# Mutating a nanobody against SsrA-binding protein

The target, SsrA-binding protein from the Bacteroidota/Chlorobiota group: MTRPGDREAGDITPVTKNRKAYYEYHVEETIEAGIALRGSEVKSVRQGKISLQEAWCRIEGGTMKLMDCHIAPYEFADASTAPSPVRPRQLLLHRRELLKWEKACARKGYTVIPLSVYLRNGYAKVKVGLCKGKKLHDRRASVAEREAKRRMERAPRVRH

The starting nanobody: QVQLVETGGGLVQAGGSLRLSCAASGNISSIYSMGWFRQAPGKQRELVAAITRDGYTNYADSVKGRFTISRDNTKGSVYLQMNSLKPEDTAVYYCAASDVFDLRDDADYWGRGTQVTVSS

The two are predicted to dock like this:
Amino acid sequence: MTRPGDREAGDITPVTKNRKAYYEYHVEETIEAGIALRGSEVKSVRQGKISLQEAWCRIEGGTMKLMDCHIAPYEFADASTAPSPVRPRQLLLHRRELLKWEKACARKGYTVIPLSVYLRNGYAKVKVGLCKGKKLHDRRASVAEREAKRRMERAPRVRH
Amino acid sequence: QVQLVETGGGLVQAGGSLRLSCAASGNISSIYSMGWFRQAPGKQRELVAAITRDGYTNYADSVKGRFTISRDNTKGSVYLQMNSLKPEDTAVYYCAASDVFDLRDDADYWGRGTQVTVSS
Repeated sequence: MTRPGDREAGDITPVTKNRKAYYEYHVEETIEAGIALRGSEVKSVRQGKISLQEAWCRIEGGTMKLMDCHIAPYEFADASTAPSPVRPRQLLLHRRELLKWEKACARKGYTVIPLSVYLRNGYAKVKVGLCKGKKLHDRRASVAEREAKRRMERAPRVRH
Repeated sequence: QVQLVETGGGLVQAGGSLRLSCAASGNISSIYSMGWFRQAPGKQRELVAAITRDGYTNYADSVKGRFTISRDNTKGSVYLQMNSLKPEDTAVYYCAASDVFDLRDDADYWGRGTQVTVSS
């Protein structure tokens, strides 16, 4: 059995992408970011068990975090230490780019959206986009609502 | 662009077998994952089985042990061997393909679908 990170040529395994983002937004600029994952989360990502469907990025306090990104629990992980599937995760990028995008997001109608996840040399990377909404909505007002709704929809279920 | 054409659907008695085939044409070198979805009347479309270029497979729990997905990267074809068929397997089956590993969120290319009917 061949895992996604074991590709022969090239160093990139394409894991997932956010297909809805291009319908909802004009993507003006993209950057690659690292993502701070726990060991069990890395294993799930290598199995393709990650979804960007509800995900977005928050810039706050000098950091960028990946919000509402579902990474399925790794089935062999210790349940007492398993992280929440939708926990916020820190994105790793240069401070210059972070400051530039923080300023850009202060402008009305701009948001940061994760566009794809891939493995580069075995490390998980996220392509993030600086996006302007085609149908503008207040992202701040909907954050708490989306997180509450997401948690209800992701209530733990037994999977085999 | 990629085009997908399914064959092998039909009517079969419960306990029987069918083999679905899907041929991809066009820019098939861009395809990383291929798979099969199904949609029964009144239900949401669901992933049945998927296989990556590297041979990694994933199955819905309801079909594990009964269905086997396989792939010929040279021909750009994917196959679904369906054994021990049950009436609840009755659905339209769609071939799907994507340039990424994950088919759970959606797919980039879809076939027209082929009907599979399992009579009791």

The site centered on a target strand running from I12 to K17, with helical R19 and a second patch around Q47 and G48 nearby. Numbering is sequential along each chain and follows no antibody scheme. All structures and binding changes here were computed, not measured.

At the start, nanobody F101 and D102 in CDR3 formed backbone hydrogen bonds with the strand, while V100 and CDR1's Y32 lay against it. Nanobody D99 formed a salt bridge with target K17, and D108 paired with both K17 and R19.

## Design 1: Y32P+D108P

Y32P+D108P ranked far higher than the starting nanobody and became the current lead. Proline at 32 kept the tyrosine's contact with target P14. Proline at 108 gave up both salt bridges and only grazed target R19.

The pose shifted: nanobody D99 gained a salt bridge to target R19, nanobody R104 hydrogen-bonded to target S51, and nanobody F101 left target Q47 and G48 for T13. The prolines may have favored a better-fitting loop shape, but neither was tested alone.

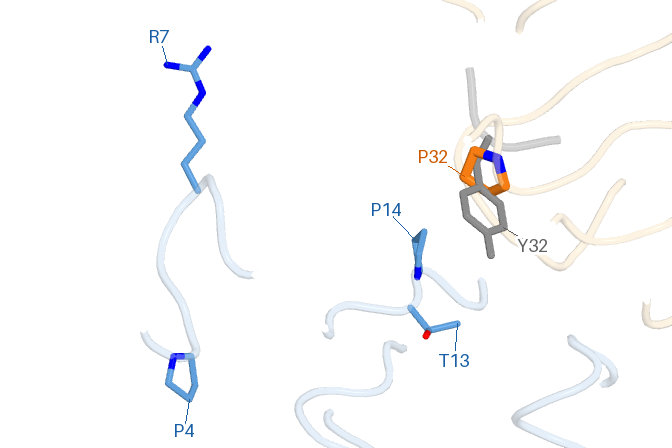
Y32P is shown near target T13 and P14, with the old side chain gray, the new one orange and target residues blue. The close-ups each come from a single predicted structure, whose polar contacts are dashed; a bond that most other predictions lack is treated as absent in the text.

## Design 2: Y56R+D102R

Y56R+D102R was predicted to bind much more weakly than the current lead. In CDR2, Y56 had rested against target Q47, while nanobody D102 had hydrogen-bonded to target T16 and the V15 backbone. The variant could not be placed reliably. Adding two arginines and removing an acid plausibly suited this already basic site poorly.

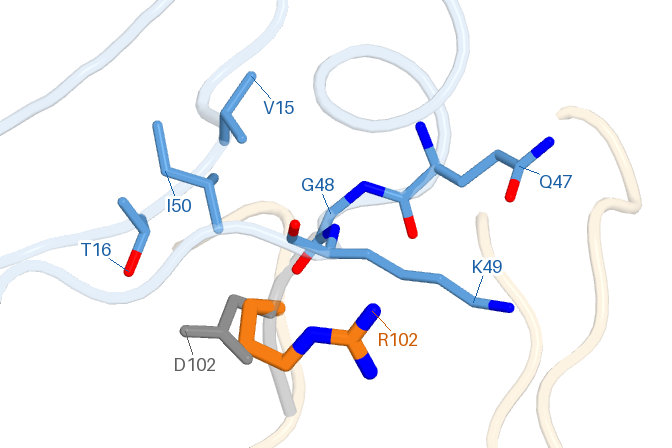
D102R is overlaid on the earlier pose, near target V15, T16 and Q47.

## Design 3: F101Y

F101Y ranked higher and was carried forward with both prolines as the current lead. The tyrosine preserved the backbone hydrogen bonds to target P14 and V15 and the contact with T13, and also settled against V15. Since tyrosine adds only a hydroxyl to the ring, a snugger fit along the strand seems the likely reason. No new hydrogen bond appeared.

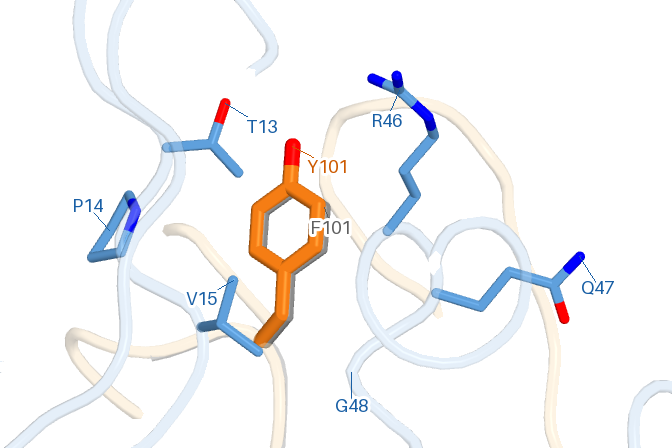
F101Y is shown near target T13, P14 and V15, with the old binder overlaid on the new pose.

## Design 4: Y56D+R104Y

By the score, Y56D+R104Y was far inferior to the current lead. Nanobody Y56 had contacted target Q47, and CDR3's R104 had lain along target S51 and Q53. No dependable pose emerged. A short aspartate and a rigid ring may have been poor substitutes at those contacts, though their effects could not be separated.

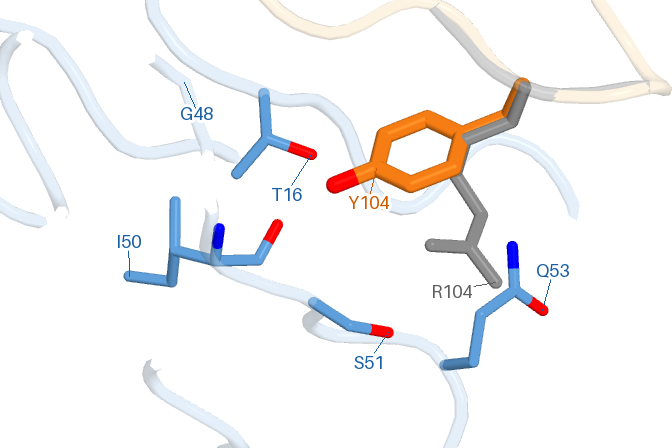
R104Y is superimposed on the earlier pose, near target I50, S51 and Q53.

## Design 5: S98P

S98P was expected to hurt binding greatly and was dropped. This CDR3 serine had hydrogen-bonded to target R19, and with proline there the binding mode became uncertain. Proline lacks both the hydroxyl and the backbone NH and restricts the backbone, so it could have broken that bond, distorted the loop, or both.

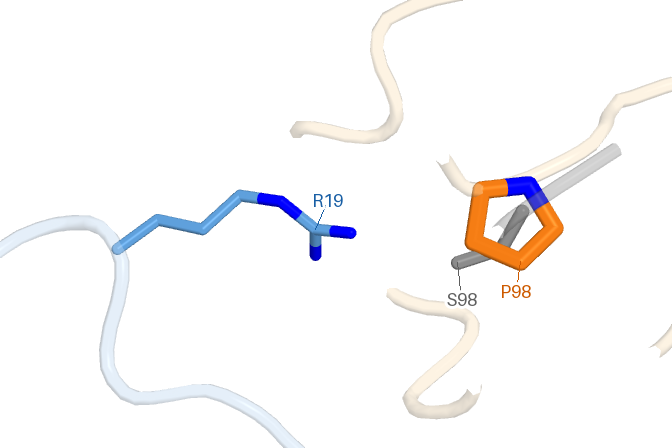
S98P is placed on the earlier pose beside target R19.

## Design 6: T52L+D102N

T52L+D102N ranked far lower than the current lead. T52 in CDR2 had only brushed target Q47, whereas nanobody D102 had hydrogen-bonded to target V15 and T16. The new complex was too uncertain to read contacts from. Asparagine keeps aspartate's size without its charge, which might have mattered here, but the bulkier leucine could also have been responsible.

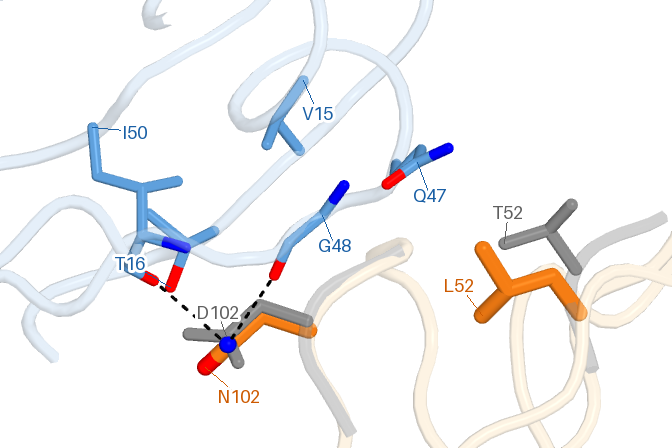
T52L+D102N is shown with target V15, T16 and Q47.

## Design 7: T57W+P108Q

Predicted binding was much weaker with T57W+P108Q, so the current lead stood. T57 in CDR2 had grazed target K49, and tryptophan made only faint contact with target K49 and E75. Glutamine at 108, like proline, scarcely reached target R19.

The pose shifted, however, and nanobody S98 lost its hydrogen bond to target R19 while nanobody R104 left target Q53. These peripheral mutations apparently acted by disturbing contacts elsewhere.

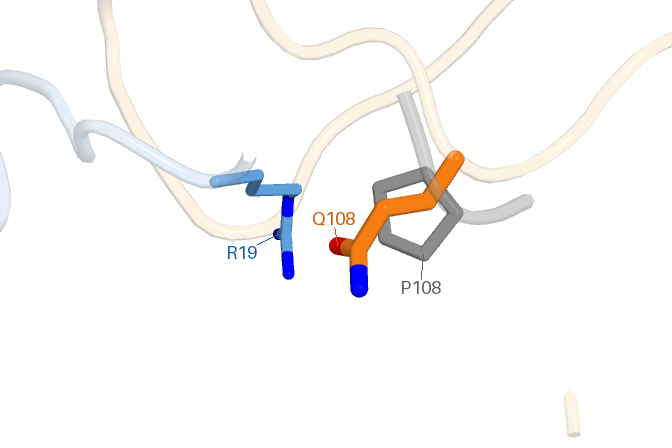
P108Q is shown beside target R19.

## Design 8: T57Q

T57Q alone ranked lower than the current lead. The light contact with target K49 disappeared, and glutamine found no consistent partner. Nanobody R104 again lost target Q53. As both replacements at 57 came with that loss, the small, branched threonine may have helped position the nanobody indirectly.

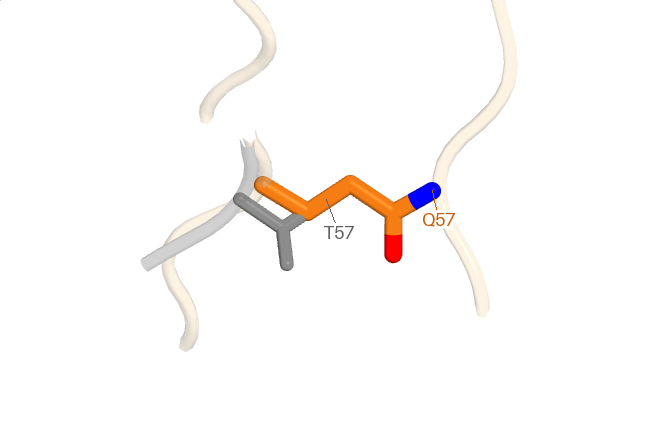
T57Q is shown with no target residue near enough to be drawn.

## Design 9: T52N

T52N was inferior by the score and was not kept. Threonine had skimmed target Q47, and asparagine skimmed both R46 and Q47. So small a change in contacts did not explain the decline.

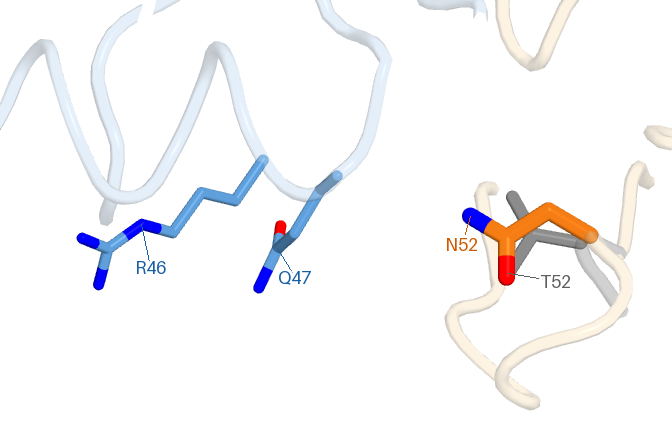
T52N is shown with target R46 and Q47.

## Design 10: Y56T+A107Q

Y56T+A107Q was predicted to bind far more weakly than the current lead. Nanobody Y56 had leaned on target Q47, while CDR3's A107 had no stable target partner. The variant gave no trustworthy pose, like the other designs that replaced Y56. That suggested a role for the aromatic ring, although each of them carried a second mutation.

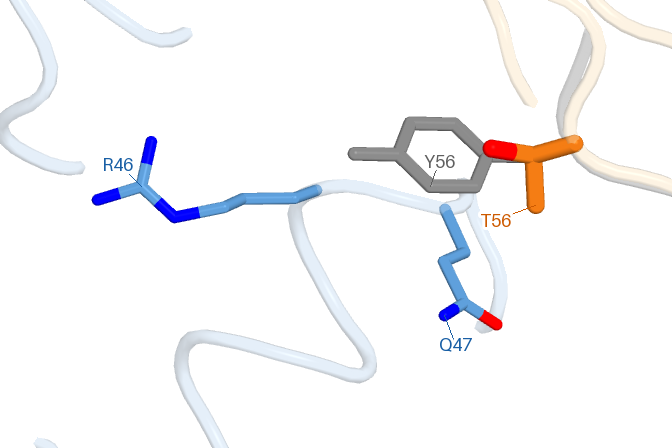
Y56T is overlaid on the earlier pose beside target R46 and Q47.

## Design 11: V100I+P108F

V100I+P108F ranked much lower, leaving the current lead unchanged. Nanobody V100 had fitted along target P14 through K17, with P108 at the fringe of target R19. The variant's placement was unresolved. Isoleucine's extra carbon may have crowded the strand, or phenylalanine may have changed the shape of the loop.

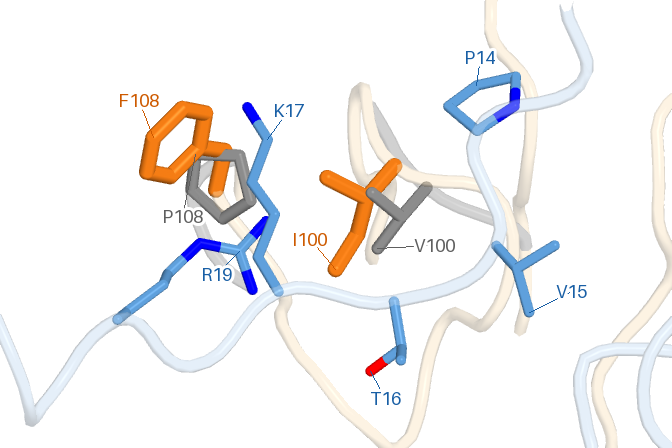
V100I+P108F is set on the earlier pose, with target P14 through K17 and R19.

## Design 12: R53L+R104T

R53L+R104T was expected to hurt substantially and was set aside. R53 in CDR2 had lightly touched target I12, T13 and P14, and nanobody R104 had reached target S51 and Q53. No convincing complex was predicted. Shorter side chains perhaps could not span those gaps, and removing positive charge was evidently not enough to help against this basic site.

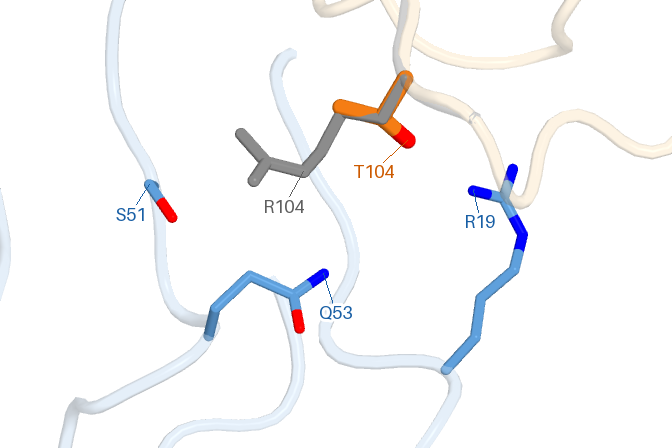
R104T is superimposed on the earlier pose, near target R19, S51 and Q53.

## Design 13: Y101W+P108I

Against the current lead, Y101W+P108I was far inferior by the score. Nanobody Y101 had combined backbone pairing with contacts to target T13 and V15, while P108 had hardly met target R19. The variant had no well-defined pose. Tryptophan may have been too large for a spot that accepted phenylalanine and tyrosine, but losing the proline was an equally possible cause.

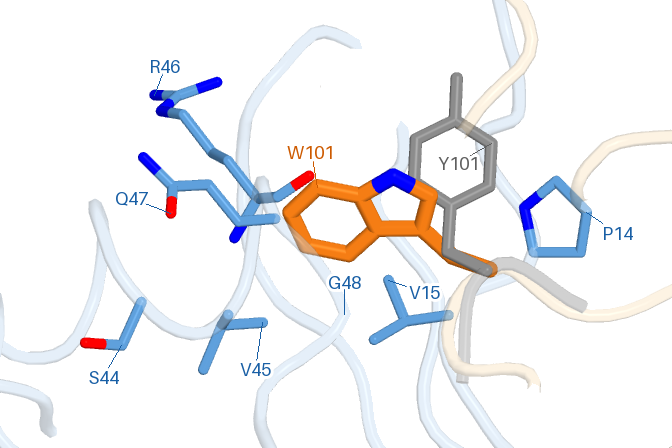
Y101W is overlaid on the earlier pose, near target P14, V15 and S44 through G48.

## Design 14: D99L+D102P

D99L+D102P ranked far below the current lead. Nanobody D99 had formed salt bridges with target K17 and R19, and D102 had held target V15 and T16. The nanobody now sat differently, with L99 against target K135, L136 and R139, and P102 against target W56. Leucine cannot form salt bridges and proline cannot donate a backbone hydrogen bond, which probably explains why the original site was abandoned.

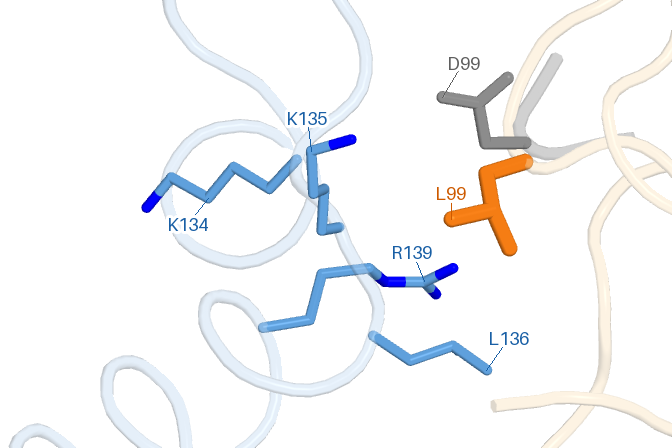
D99L is shown near target K135, L136 and R139, with the old binder overlaid on the new pose.

## Design 15: V100L+R104T

V100L+R104T was predicted to bind much more weakly and was not kept. Leucine still covered target P14 through K17, but threonine lost the arginine's contacts with target S51 and Q53. The pose shifted, separating nanobody P32 from target P14 and breaking the S98 hydrogen bond to target R19 and the D99 salt bridge to target K17. Extra bulk at 100, lost reach at 104, or both may have unseated the loop.

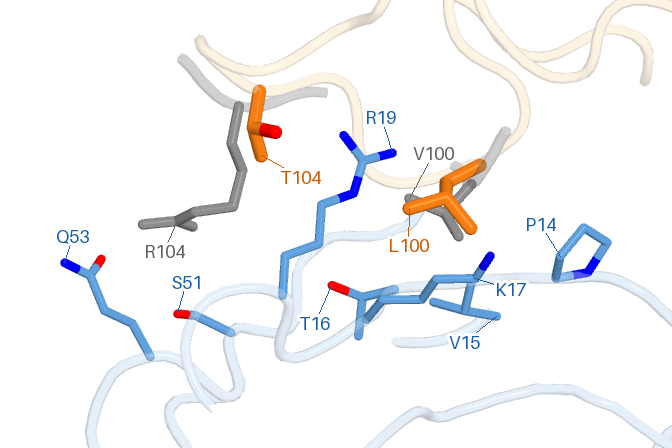
V100L+R104T is shown with target P14 through K17, R19, S51 and Q53.

## The final design: Y32P+F101Y+D108P

The best design overall ranked far higher than the start and had a confidently predicted interface.

Its sequence: QVQLVETGGGLVQAGGSLRLSCAASGNISSIPSMGWFRQAPGKQRELVAAITRDGYTNYADSVKGRFTISRDNTKGSVYLQMNSLKPEDTAVYYCAASDVYDLRDDAPYWGRGTQVTVSS

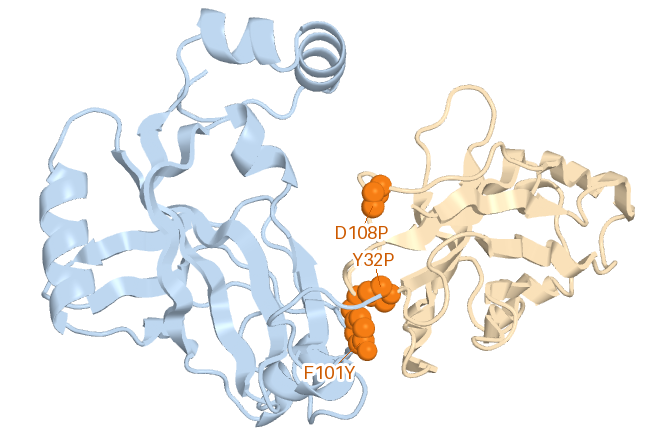
The whole final complex is shown with the target pale blue, the nanobody pale orange and the mutated side chains as orange spheres.

## What this target wants from a binder

The predictions favored a CDR3 paired with the backbone of target P14 and V15 through nanobody positions 101 and 102. Tyrosine outranked phenylalanine at 101, the only gain traced to a single mutation. Beside it, the best design kept a compact valine at 100 and an aspartate at 102 that hydrogen-bonded to target T16.

Target K17 and R19 were met by acidic and polar nanobody residues: D99 bridged both, D106 bridged R19, and S98 hydrogen-bonded to R19. At the edges, the nanobody's aromatic Y56 met target Q47, its N58 met target K49, and its long R104 reached target S51 and Q53. Prolines at 32 and 108 were favored as a pair, even at the cost of D108's salt bridges.

The predictions argued directly against S98P, T57Q and T52N. They also disfavored designs that enlarged V100 or Y101, removed the acids at 99 or 102, or replaced Y56, R104 or P108, though that evidence came only from paired mutations.